Researcher: The target is a MarR-type helix-turn-helix domain protein from Chloroflexota: MDEKWTFITNHGLVLSHIAQNPKITAREIALTVGITERTTHKIITDLEQSNYISKTRIGRRNIYEVNFRNYLRHPSKKDIEVSSILQALNVTIDNSDSNDSKYASA

The starting binder is an antibody Fv: VH: EVQLVESGGGLVQPGGSLRLSCAASGLTSSNYKMSWVRQAPGKGLEWVSVFFIDDITNNADSVKGRFTISRDNSKNTLYLQMNSLRAEDTAVYYCARISTTGELDVWGQGTTVTVSS VL: DIQMTQSPSSLSASVGDRVTITCRASQSIYNNLNWYQQKPGKAPKLLIYAASKLQSGVPSRFSGSGSGTDFTLTISSLQPEDFAIYYCQEDLFVLKGMTFGPGTKVDIK

The two are predicted to dock like this:
Amino acid sequence: MDEKWTFITNHGLVLSHIAQNPKITAREIALTVGITERTTHKIITDLEQSNYISKTRIGRRNIYEVNFRNYLRHPSKKDIEVSSILQALNVTIDNSDSNDSKYASA
Amino acid sequence: EVQLVESGGGLVQPGGSLRLSCAASGLTSSNYKMSWVRQAPGKGLEWVSVFFIDDITNNADSVKGRFTISRDNSKNTLYLQMNSLRAEDTAVYYCARISTTGELDVWGQGTTVTVSS
Amino acid sequence: DIQMTQSPSSLSASVGDRVTITCRASQSIYNNLNWYQQKPGKAPKLLIYAASKLQSGVPSRFSGSGSGTDFTLTISSLQPEDFAIYYCQEDLFVLKGMTFGPGTKVDIK
């Protein structure tokens, strides 16, 4: 029996996988999320056009970067940074030295 | 406390090469972001190169193909290999730590590179 | 590429004055804007990050405001040690590079 809804949209899932692996390919995202490559490219375009991600060609690979300070899109949540959702999904955002207490979450 | 110390600057003729070093102390993570930023005499700050997470690197267009950023994790040392140097590369070169969210929160003292015929 | 401008390019002020420096980005950078102070012969020092958050150890007379394309650094009561060059910098996507503003020199009058 197939569940028809999830708490996190495909846009949220794609963003979370990009945040975890900046070298991830659209094919890898599609397989992991369970969507087509065409849908994956559309979602990547949506995220890029809204500046949640940037795509840079380095060598033969697309490399992604996430703007963790961009806001959620729904008007009721417009002052919440997308990093809060990513942290709830266990995406590690702290790649800085542990001595920098200003960026240690709670 | 994180501290950064640059070295390797000097006088070099056009077309020459130099390798800058940035020794880091106080870092406890091996997956950190760093940048080289330069400042020509009397001029503003210019981004040169970034060492991103997962050993991903990128260089400014003005130095692409000539400069290579690298890191030796066993020595906590960032390098900038500068080849085919030009007069316009004359500057003080700073290394800086990029925080998780992008600001340059720790800077070295700088090392001076002079490219003169 | 993102272009950053600053205004004014230089100013002269007296100790105790309120000083305002502006920074403009060519496209929205949200709150991804930082301010640095640089004194002669010294490395830059981070003052403000995320447009408005004060770096640890920075005096409270410094404040930042703005979002999107227009940003302001304010020094509420200028002190003798504040005569320096001030740079804004965008960090929207650091892998693509970081753009600094051209700087604003604050001199004693």
């Amino acid at each position: 029996m197939d569940e028809k809804w999830t708490f996190i949209t495909n846009h949220g899932l794609v963003l979370s996988h990009i945040a975890q692996n900046p070298k991830i390919t659209a094919r890898e995202i599609a397989l992991t999320v369970g969507i087509t490559e065409r849908t994956t490219h559309k979602i990547i375009t949506d995220l890029e056009q809204s500046n949640y991600i940037s795509k840079t060609r380095i060598g033969r690979r697309n490399i992604y970067e996430v703007n963790f300070r961009n806001y959620l899109r729904h008007p009721s949540k417009k002052d919440i940074e997308v990093s809060s959702i990513l942290q709830a999904l266990n995406v590690t955002i702290d790649n800085s030295d542990s001595n920098d207490s200003k960026y240690a979450s709670a | 406390e994180v501290q950064l110390v640059e070295s390797g600057g000097g006088l070099v003729q056009p077309g020459g090469s130099l390798r800058l070093s940035c020794a880091a102390s106080g870092l406890t993570s091996s997956n950190y972001k760093m940048s080289w930023v330069r400042q020509a005499p009397g001029k503003g700050l210019e981004w040169v190169s970034v060492f991103f997470i997962d050993d991903i690197t990128n260089n400014a267009d003005s130095v692409k193909g000539r400069f290579t950023i690298s890191r030796d994790n066993s020595k906590n040392t960032l390098y900038l290999q500068m080849n085919s140097l030009r007069a316009e590369d004359t500057a003080v070169y700073y290394c800086a730590r990029i925080s998780t969210t992008g600001e340059l929160d720790v800077w070295g003292q700088g090392t001076t590179v002079t490219v003169s015929s | 590429d993102i272009q950053m401008t600053q205004s004014p390019s230089s100013l002269s002020a007296s100790v105790g004055d309120r000083v305002t420096i502006t920074c403009r980005a060519s496209q929205s950078i949200y709150n991804n804007l930082n301010w640095y102070q640089q004194k002669p012969g010294k490395a830059p020092k981070l003052l403000i990050y995320a447009a408005s958050k004060l770096q640890s150890g920075v005096p409270s007379r410094f404040s930042g405001s703005g979002s999107g394309t227009d940003f302001t650094l304010t020094i509420s009561s200028l002190q003798p040690e504040d005569f320096a060059i001030y740079y804004c910098q965008e960090d929207l996507f650091v892998l693509k590079g970081m753009t600094f503003g051209p700087g604003t020199k604050v001199d004693i009058k």

Where does it sit?

Modeller: Across the target's strands around Ser54 and Glu65, and the loops around Pro22 and Asn67. Binder residues carry H: or L: for heavy or light chain, target residues have no prefix, and numbering is sequential along each chain. All structures and effects on binding here are computed, not measured.

Researcher: Does H:Ser29→Thr/L:Phe93→Glu strengthen or weaken the complex?

Modeller: It's predicted to weaken it greatly. H:Ser29 only grazes the target, but L:Phe93 lies against Asn51, Ile53, Ser54 and Glu65 through Asn67. The mutant has no reliable pose, so repulsion between the new glutamate and Glu65 is only a guess.

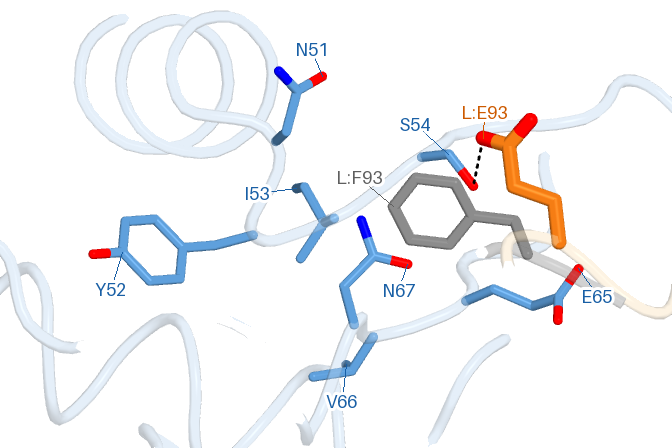
L:Phe93→Glu near Ile53, Ser54 and Glu65, with the old side chain gray, the new one orange and target residues blue. The close-ups each come from a single predicted structure, whose polar contacts are dashed; the description keeps to bonds found in a majority of the models.

Researcher: Does H:Ile53→Pro/L:Asn32→Gln improve recognition of the target?

Modeller: No, predicted recognition is about the same. The glutamine keeps the hydrogen bond to Asn67 and reaches Arg69, while proline gives up isoleucine's contact with Pro22. The parent sequence stays, as it does unless a mutant improves on it.

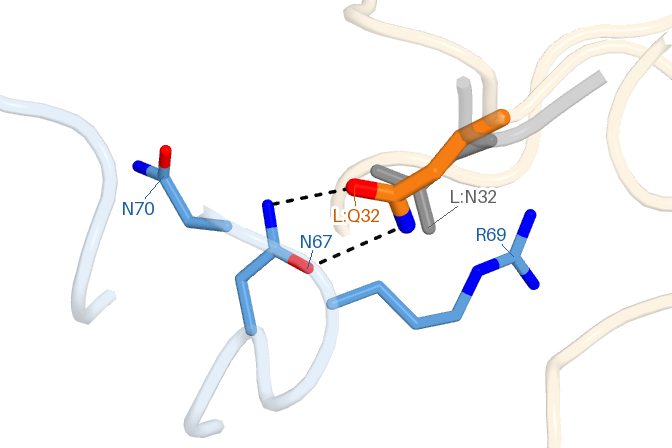
L:Asn32→Gln beside Asn67, Arg69 and Asn70.

Researcher: What's the verdict on H:Phe52→Trp/H:Ser99→Arg?

Modeller: Favourable: predicted binding improves, and this becomes the parent sequence. The direct contacts don't explain it: tryptophan touches Glu65 less than phenylalanine, and arginine merely brushes Asn95. The gain may be indirect, since L:Leu95 now rests on Glu65 and L:Lys96 hydrogen-bonds to the Lys55 backbone.

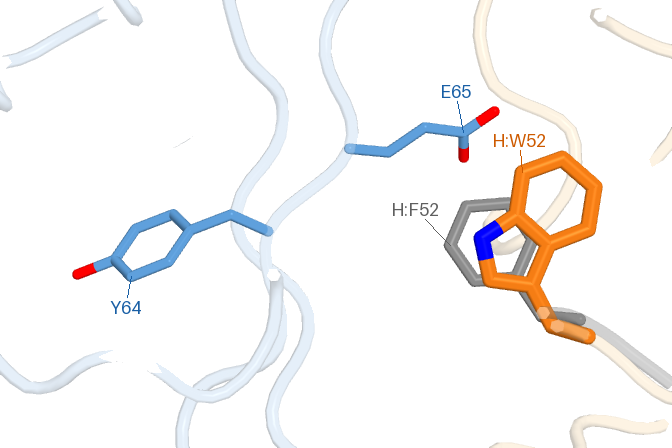
H:Phe52→Trp beside Tyr64 and Glu65.

Researcher: What does H:Ile53→Val/L:Lys53→Arg do to affinity?

Modeller: It leaves predicted affinity about where it is. The shorter valine only skims Pro22, and arginine, like lysine, puts a positive charge near Arg69, so any repulsion presumably remains.

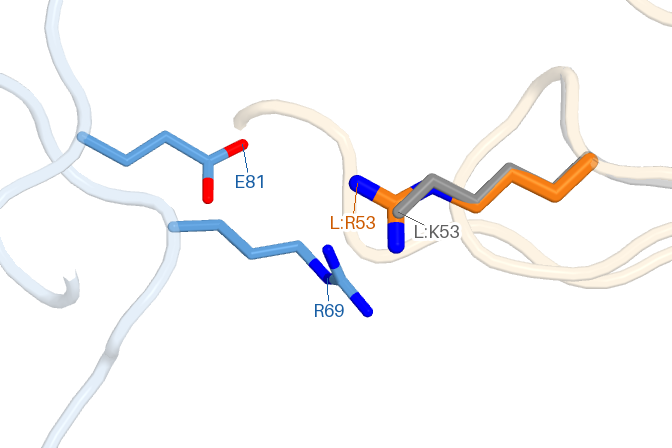
L:Lys53→Arg near Arg69 and Glu81, with the old binder laid onto the new pose.

Researcher: Would H:Ile53→Pro/L:Tyr30→Asn tighten or loosen the grip?

Modeller: Neither, by prediction. Proline lets go of Pro22, and asparagine trades tyrosine's packing against Asn51 and Asn70 for a hydrogen bond to Asn70. The binder shifts, and a new salt bridge from H:Asp54 to Lys23 may help offset the losses.

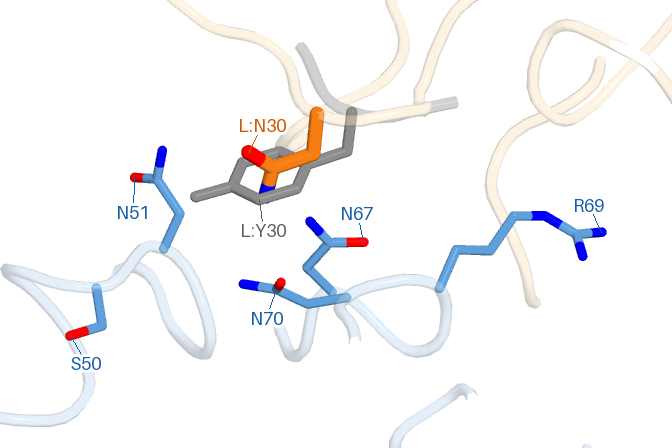
L:Tyr30→Asn near Asn51 and Asn70.

Researcher: Does H:Asn31→Lys/H:Thr57→Ile strengthen or weaken the complex?

Modeller: It's predicted to do neither. Both positions are peripheral: the first makes no lasting contact with either side chain, and the second just grazes Ile58 before and after.

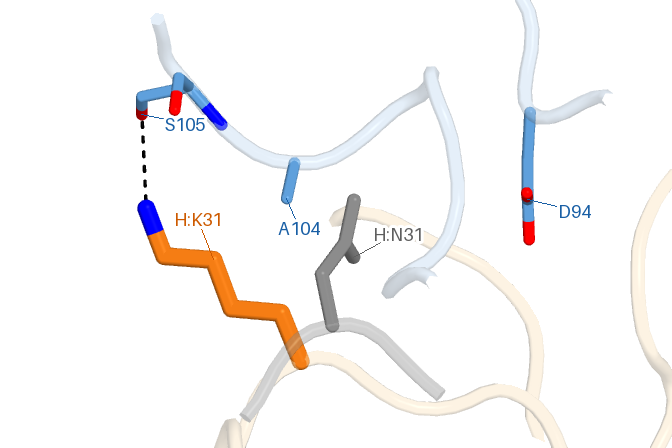
H:Asn31→Lys with Asp94, Ala104 and Ser105.

Researcher: Does H:Ile53→Leu/L:Asn31→Arg improve recognition?

Modeller: Yes, predicted recognition improves, and both mutations join the parent sequence. Asparagine's hydrogen bond to Tyr71 gives way to a salt bridge between the long, positive arginine and Glu81. Leucine eases off Pro22 while H:Trp52 settles onto it. The salt bridge is a plausible cause, though the mutations aren't separated.

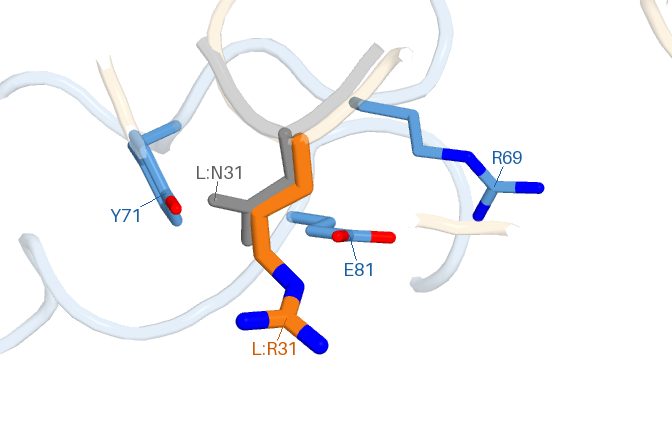
L:Asn31→Arg with Arg69, Tyr71 and Glu81.

Researcher: What's the verdict on L:Tyr30→Thr/L:Leu92→Glu?

Modeller: Unfavourable, with weaker predicted binding. In the parent sequence, the tyrosine spans Asn51, Arg69, Asn70 and Tyr71; threonine reaches only Asn70. Glutamate loses leucine's packing against Asn67 and brings an acid toward Glu65. The pose moves, and either change could be responsible.

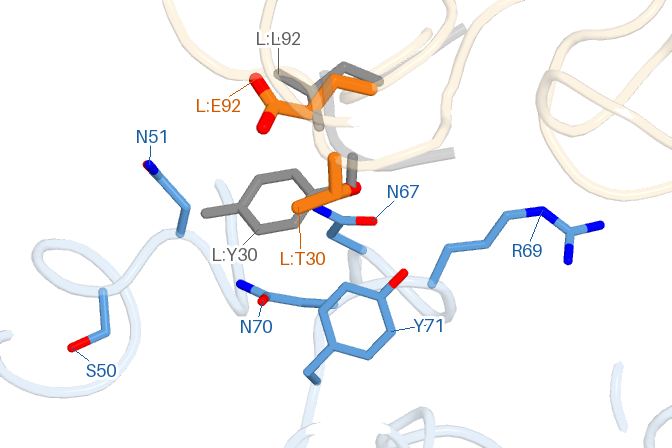
L:Tyr30→Thr/L:Leu92→Glu near Asn51, Asn67, Asn70 and Tyr71.

Researcher: What does H:Asn58→Arg/L:Lys53→Arg do to affinity?

Modeller: Computed affinity hardly moves. H:Arg58 brushes Thr56 and Ile58, where asparagine has no stable contact, and L:Arg53 no longer sits close to Arg69. Neither arginine finds an acidic partner, which may be why they add nothing.

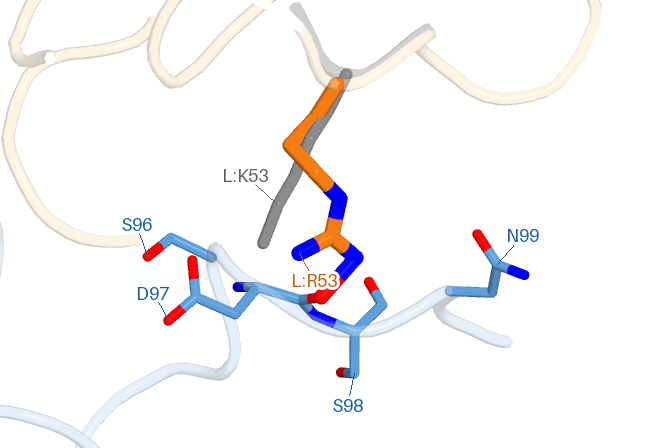
L:Lys53→Arg with Ser96, Asp97, Ser98 and Asn99.

Researcher: Would H:Tyr32→Ile/L:Phe93→Thr tighten or loosen the grip?

Modeller: Loosen it, the prediction says. The heavy-chain position has little contact either way. Threonine hydrogen-bonds to Ser54 but gives up the ring's contacts with Ile53, Glu65 and Asn67, and the binder repositions. A small polar group apparently can't replace that broad surface.

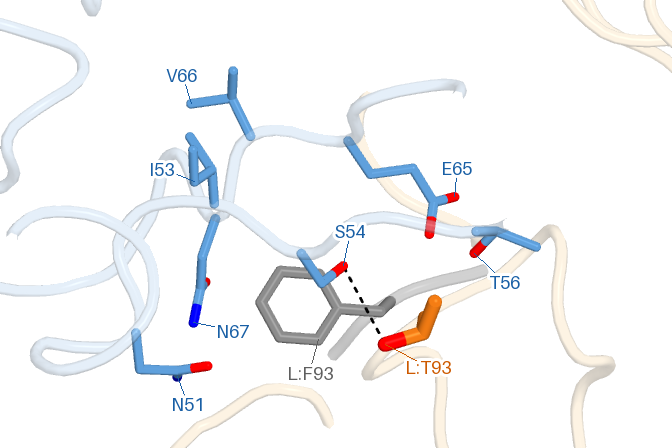
L:Phe93→Thr near Ile53, Ser54, Glu65 and Asn67.

Researcher: Does L:Tyr30→Ser/L:Phe93→Ile strengthen or weaken the complex?

Modeller: It weakens the modelled complex greatly. Serine holds none of tyrosine's loop contacts, isoleucine retains only Ser54, and the pose changes. Removing both rings probably strips too much packing, even though isoleucine is hydrophobic.

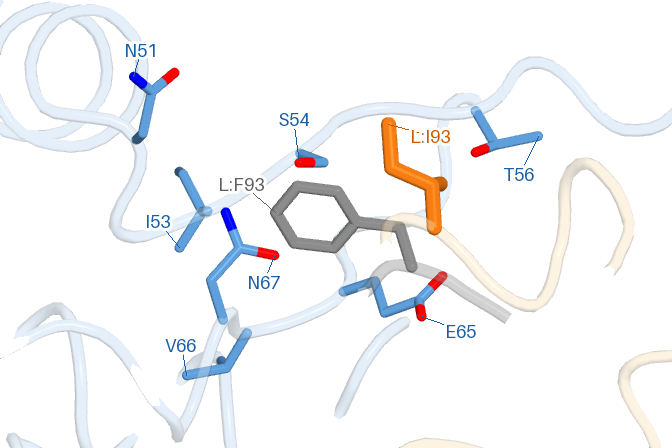
L:Phe93→Ile with Ile53, Ser54, Glu65 and Asn67.

Researcher: Does H:Trp52→Phe/L:Phe93→Asp improve recognition?

Modeller: No, predicted recognition worsens sharply. H:Phe52 keeps tryptophan's contacts with Pro22 and Glu65, so suspicion falls on the aspartate. It hydrogen-bonds to Ser54, but loses the ring's packing and sets a negative charge beside Glu65 in a shifted pose.

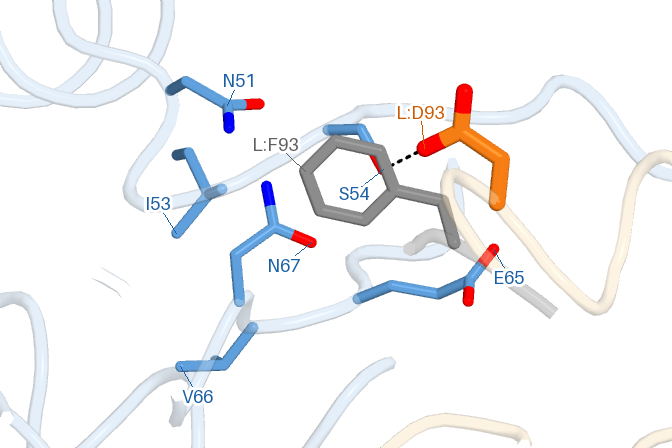
L:Phe93→Asp beside Ser54 and Glu65.

Researcher: What's the verdict on H:Leu53→Met/L:Leu92→Met?

Modeller: Neutral. Predicted binding is essentially unchanged. Each methionine does what the leucine does, skimming Pro22 in the heavy chain and resting on Asn67 in the light, as suits nonpolar side chains of similar size.

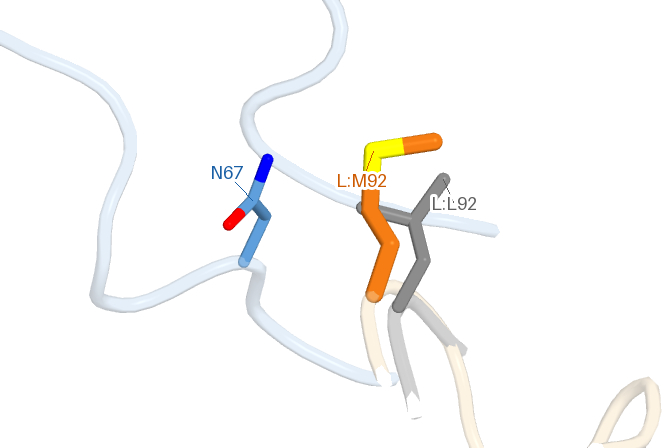
L:Leu92→Met beside Asn67.

Researcher: What does H:Tyr32→Trp/L:Phe93→Leu do to affinity?

Modeller: It reduces predicted affinity. Tryptophan adds only a glancing touch on Asn95. Leucine keeps Ser54 and Glu65 but misses Ile53 and Asn67, and H:Trp52 loses its packing too. That suggests the ring's flat breadth matters beyond its hydrophobicity.

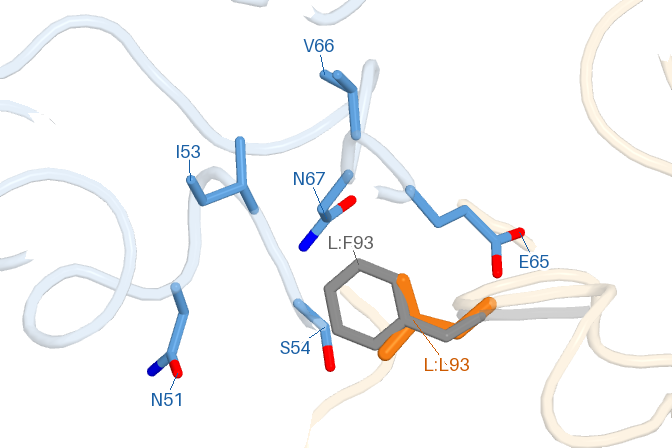
L:Phe93→Leu among Ile53, Ser54, Glu65 and Asn67.

Researcher: Would H:Leu53→Met/L:Asn32→Tyr tighten or loosen the grip?

Modeller: It's expected to loosen it. Methionine loses a faint touch on Pro22, but is tolerated in the earlier mutant. Tyrosine keeps the Asn67 hydrogen bond and adds one to the Phe68 backbone. Yet the pose shifts and L:Tyr30 loses packing against Asn51 and Tyr71, so the added bulk may displace its neighbours.

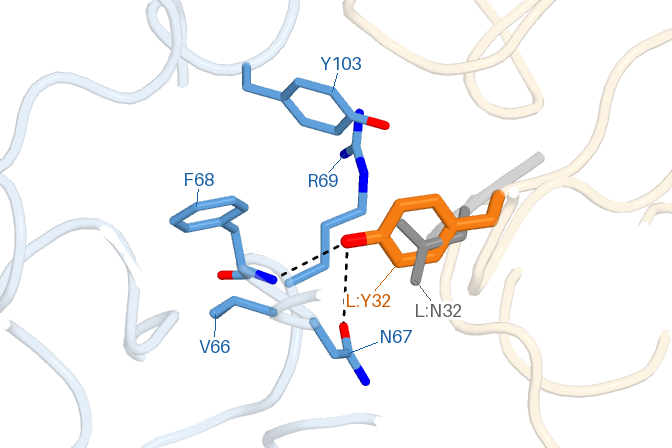
L:Asn32→Tyr near Asn67, Phe68 and Arg69.

Researcher: Does L:Arg31→Asn/L:Lys96→Arg strengthen or weaken the complex?

Modeller: It weakens it, by prediction. Asparagine swaps the Glu81 salt bridge for the earlier hydrogen bond to Tyr71. That fits a useful salt bridge, but L:Arg96 also loses lysine's hold on Ser54 and the Lys55 backbone as the binder moves, so the cost may be shared.

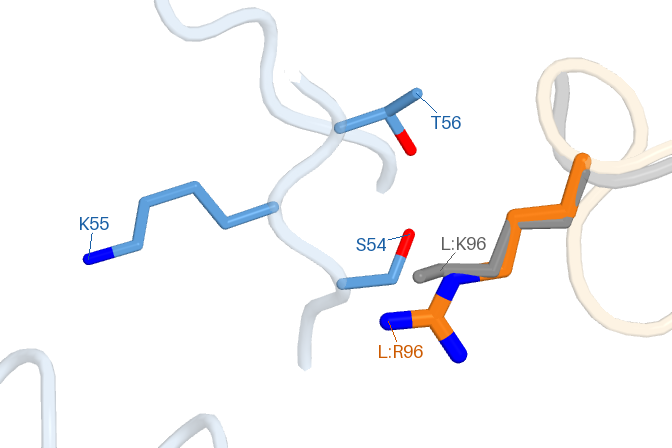
L:Lys96→Arg beside Ser54, Lys55 and Thr56.

Researcher: Does H:Trp52→Asn/H:Leu53→Ser improve recognition?

Modeller: No, modelled recognition worsens. Asparagine loses tryptophan's contacts with Pro22 and Glu65, while serine grazes Lys23 instead of Pro22. In the altered pose, L:Leu95 also leaves Ile58 and Ile63. An aromatic ring may help seat this side of the binder.

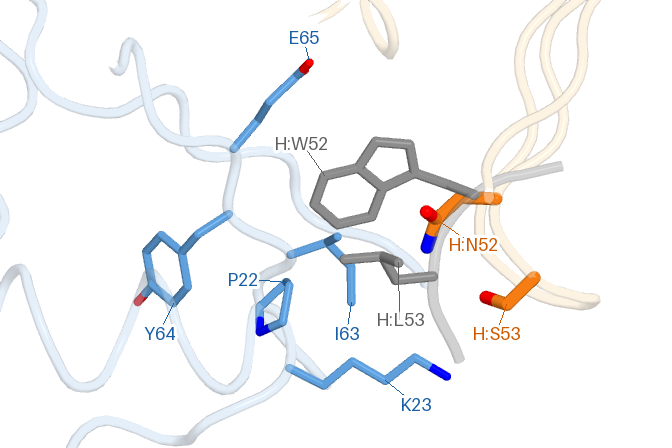
H:Trp52→Asn/H:Leu53→Ser near Pro22, Lys23, Ile63 and Glu65.

Researcher: What's the verdict on L:Tyr30→His/L:Leu95→Val?

Modeller: Unfavourable, with far weaker predicted binding. Histidine hydrogen-bonds to Asn67 and Asn70 but no longer covers Arg69 or Tyr71. Valine keeps the backbone hydrogen bond to Glu65 but seems too short for Ile58 and Ile63. The binder shifts and H:Trp52 loses its packing; either mutation may contribute.

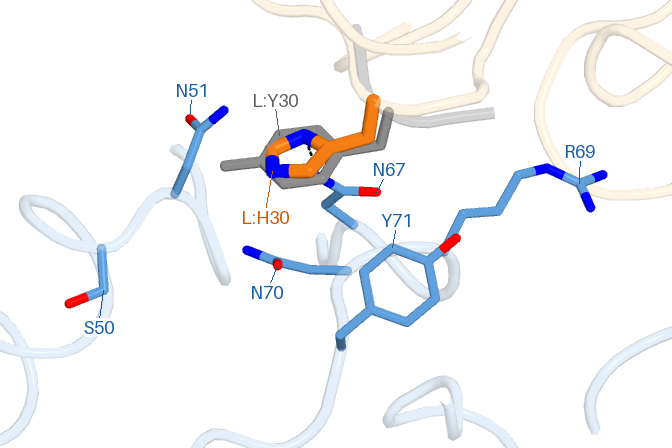
L:Tyr30→His with Asn51, Asn67, Arg69, Asn70 and Tyr71.

Researcher: Which design comes out best?

Modeller: The one carrying H:Phe52→Trp/H:Ile53→Leu/H:Ser99→Arg/L:Asn31→Arg. It has a confidently modelled interface and is predicted to bind far better than the start: VH: EVQLVESGGGLVQPGGSLRLSCAASGLTSSNYKMSWVRQAPGKGLEWVSVFWLDDITNNADSVKGRFTISRDNSKNTLYLQMNSLRAEDTAVYYCARIRTTGELDVWGQGTTVTVSS VL: DIQMTQSPSSLSASVGDRVTITCRASQSIYRNLNWYQQKPGKAPKLLIYAASKLQSGVPSRFSGSGSGTDFTLTISSLQPEDFAIYYCQEDLFVLKGMTFGPGTKVDIK

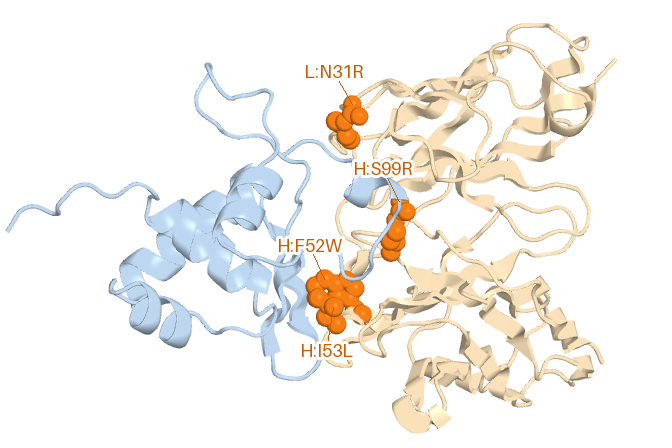
The whole final complex, with the target pale blue, the binder pale orange and side chains that differ from the start as orange spheres.

Researcher: So what does this target want from a binder?

Modeller: The mutations come in pairs, so single-position lessons are inferences. The predictions most consistently favour the broad ring of L:Phe93 across Ile53, Ser54, Glu65 and Asn67. Beside it, they favour keeping L:Leu95 against Ile58 and Ile63, L:Lys96 at the Lys55 backbone, and that loop's backbone hydrogen bonds to Glu65.

Around this core, they favour an aromatic such as H:Trp52 by Pro22 and Glu65, a long positive side chain such as L:Arg31 reaching Glu81, and a modest amide such as L:Asn32 at Asn67. L:Tyr30 covers the Asn70 loop, though an asparagine mutant holds level in an earlier parent sequence. L:Leu92 accepts methionine, and heavy-chain position 53 tolerates several nonpolar residues.

The predictions argue against acids near Glu65, smaller side chains at the core packing positions, and a bulky ring in place of L:Asn32, even where the replacement adds a hydrogen bond.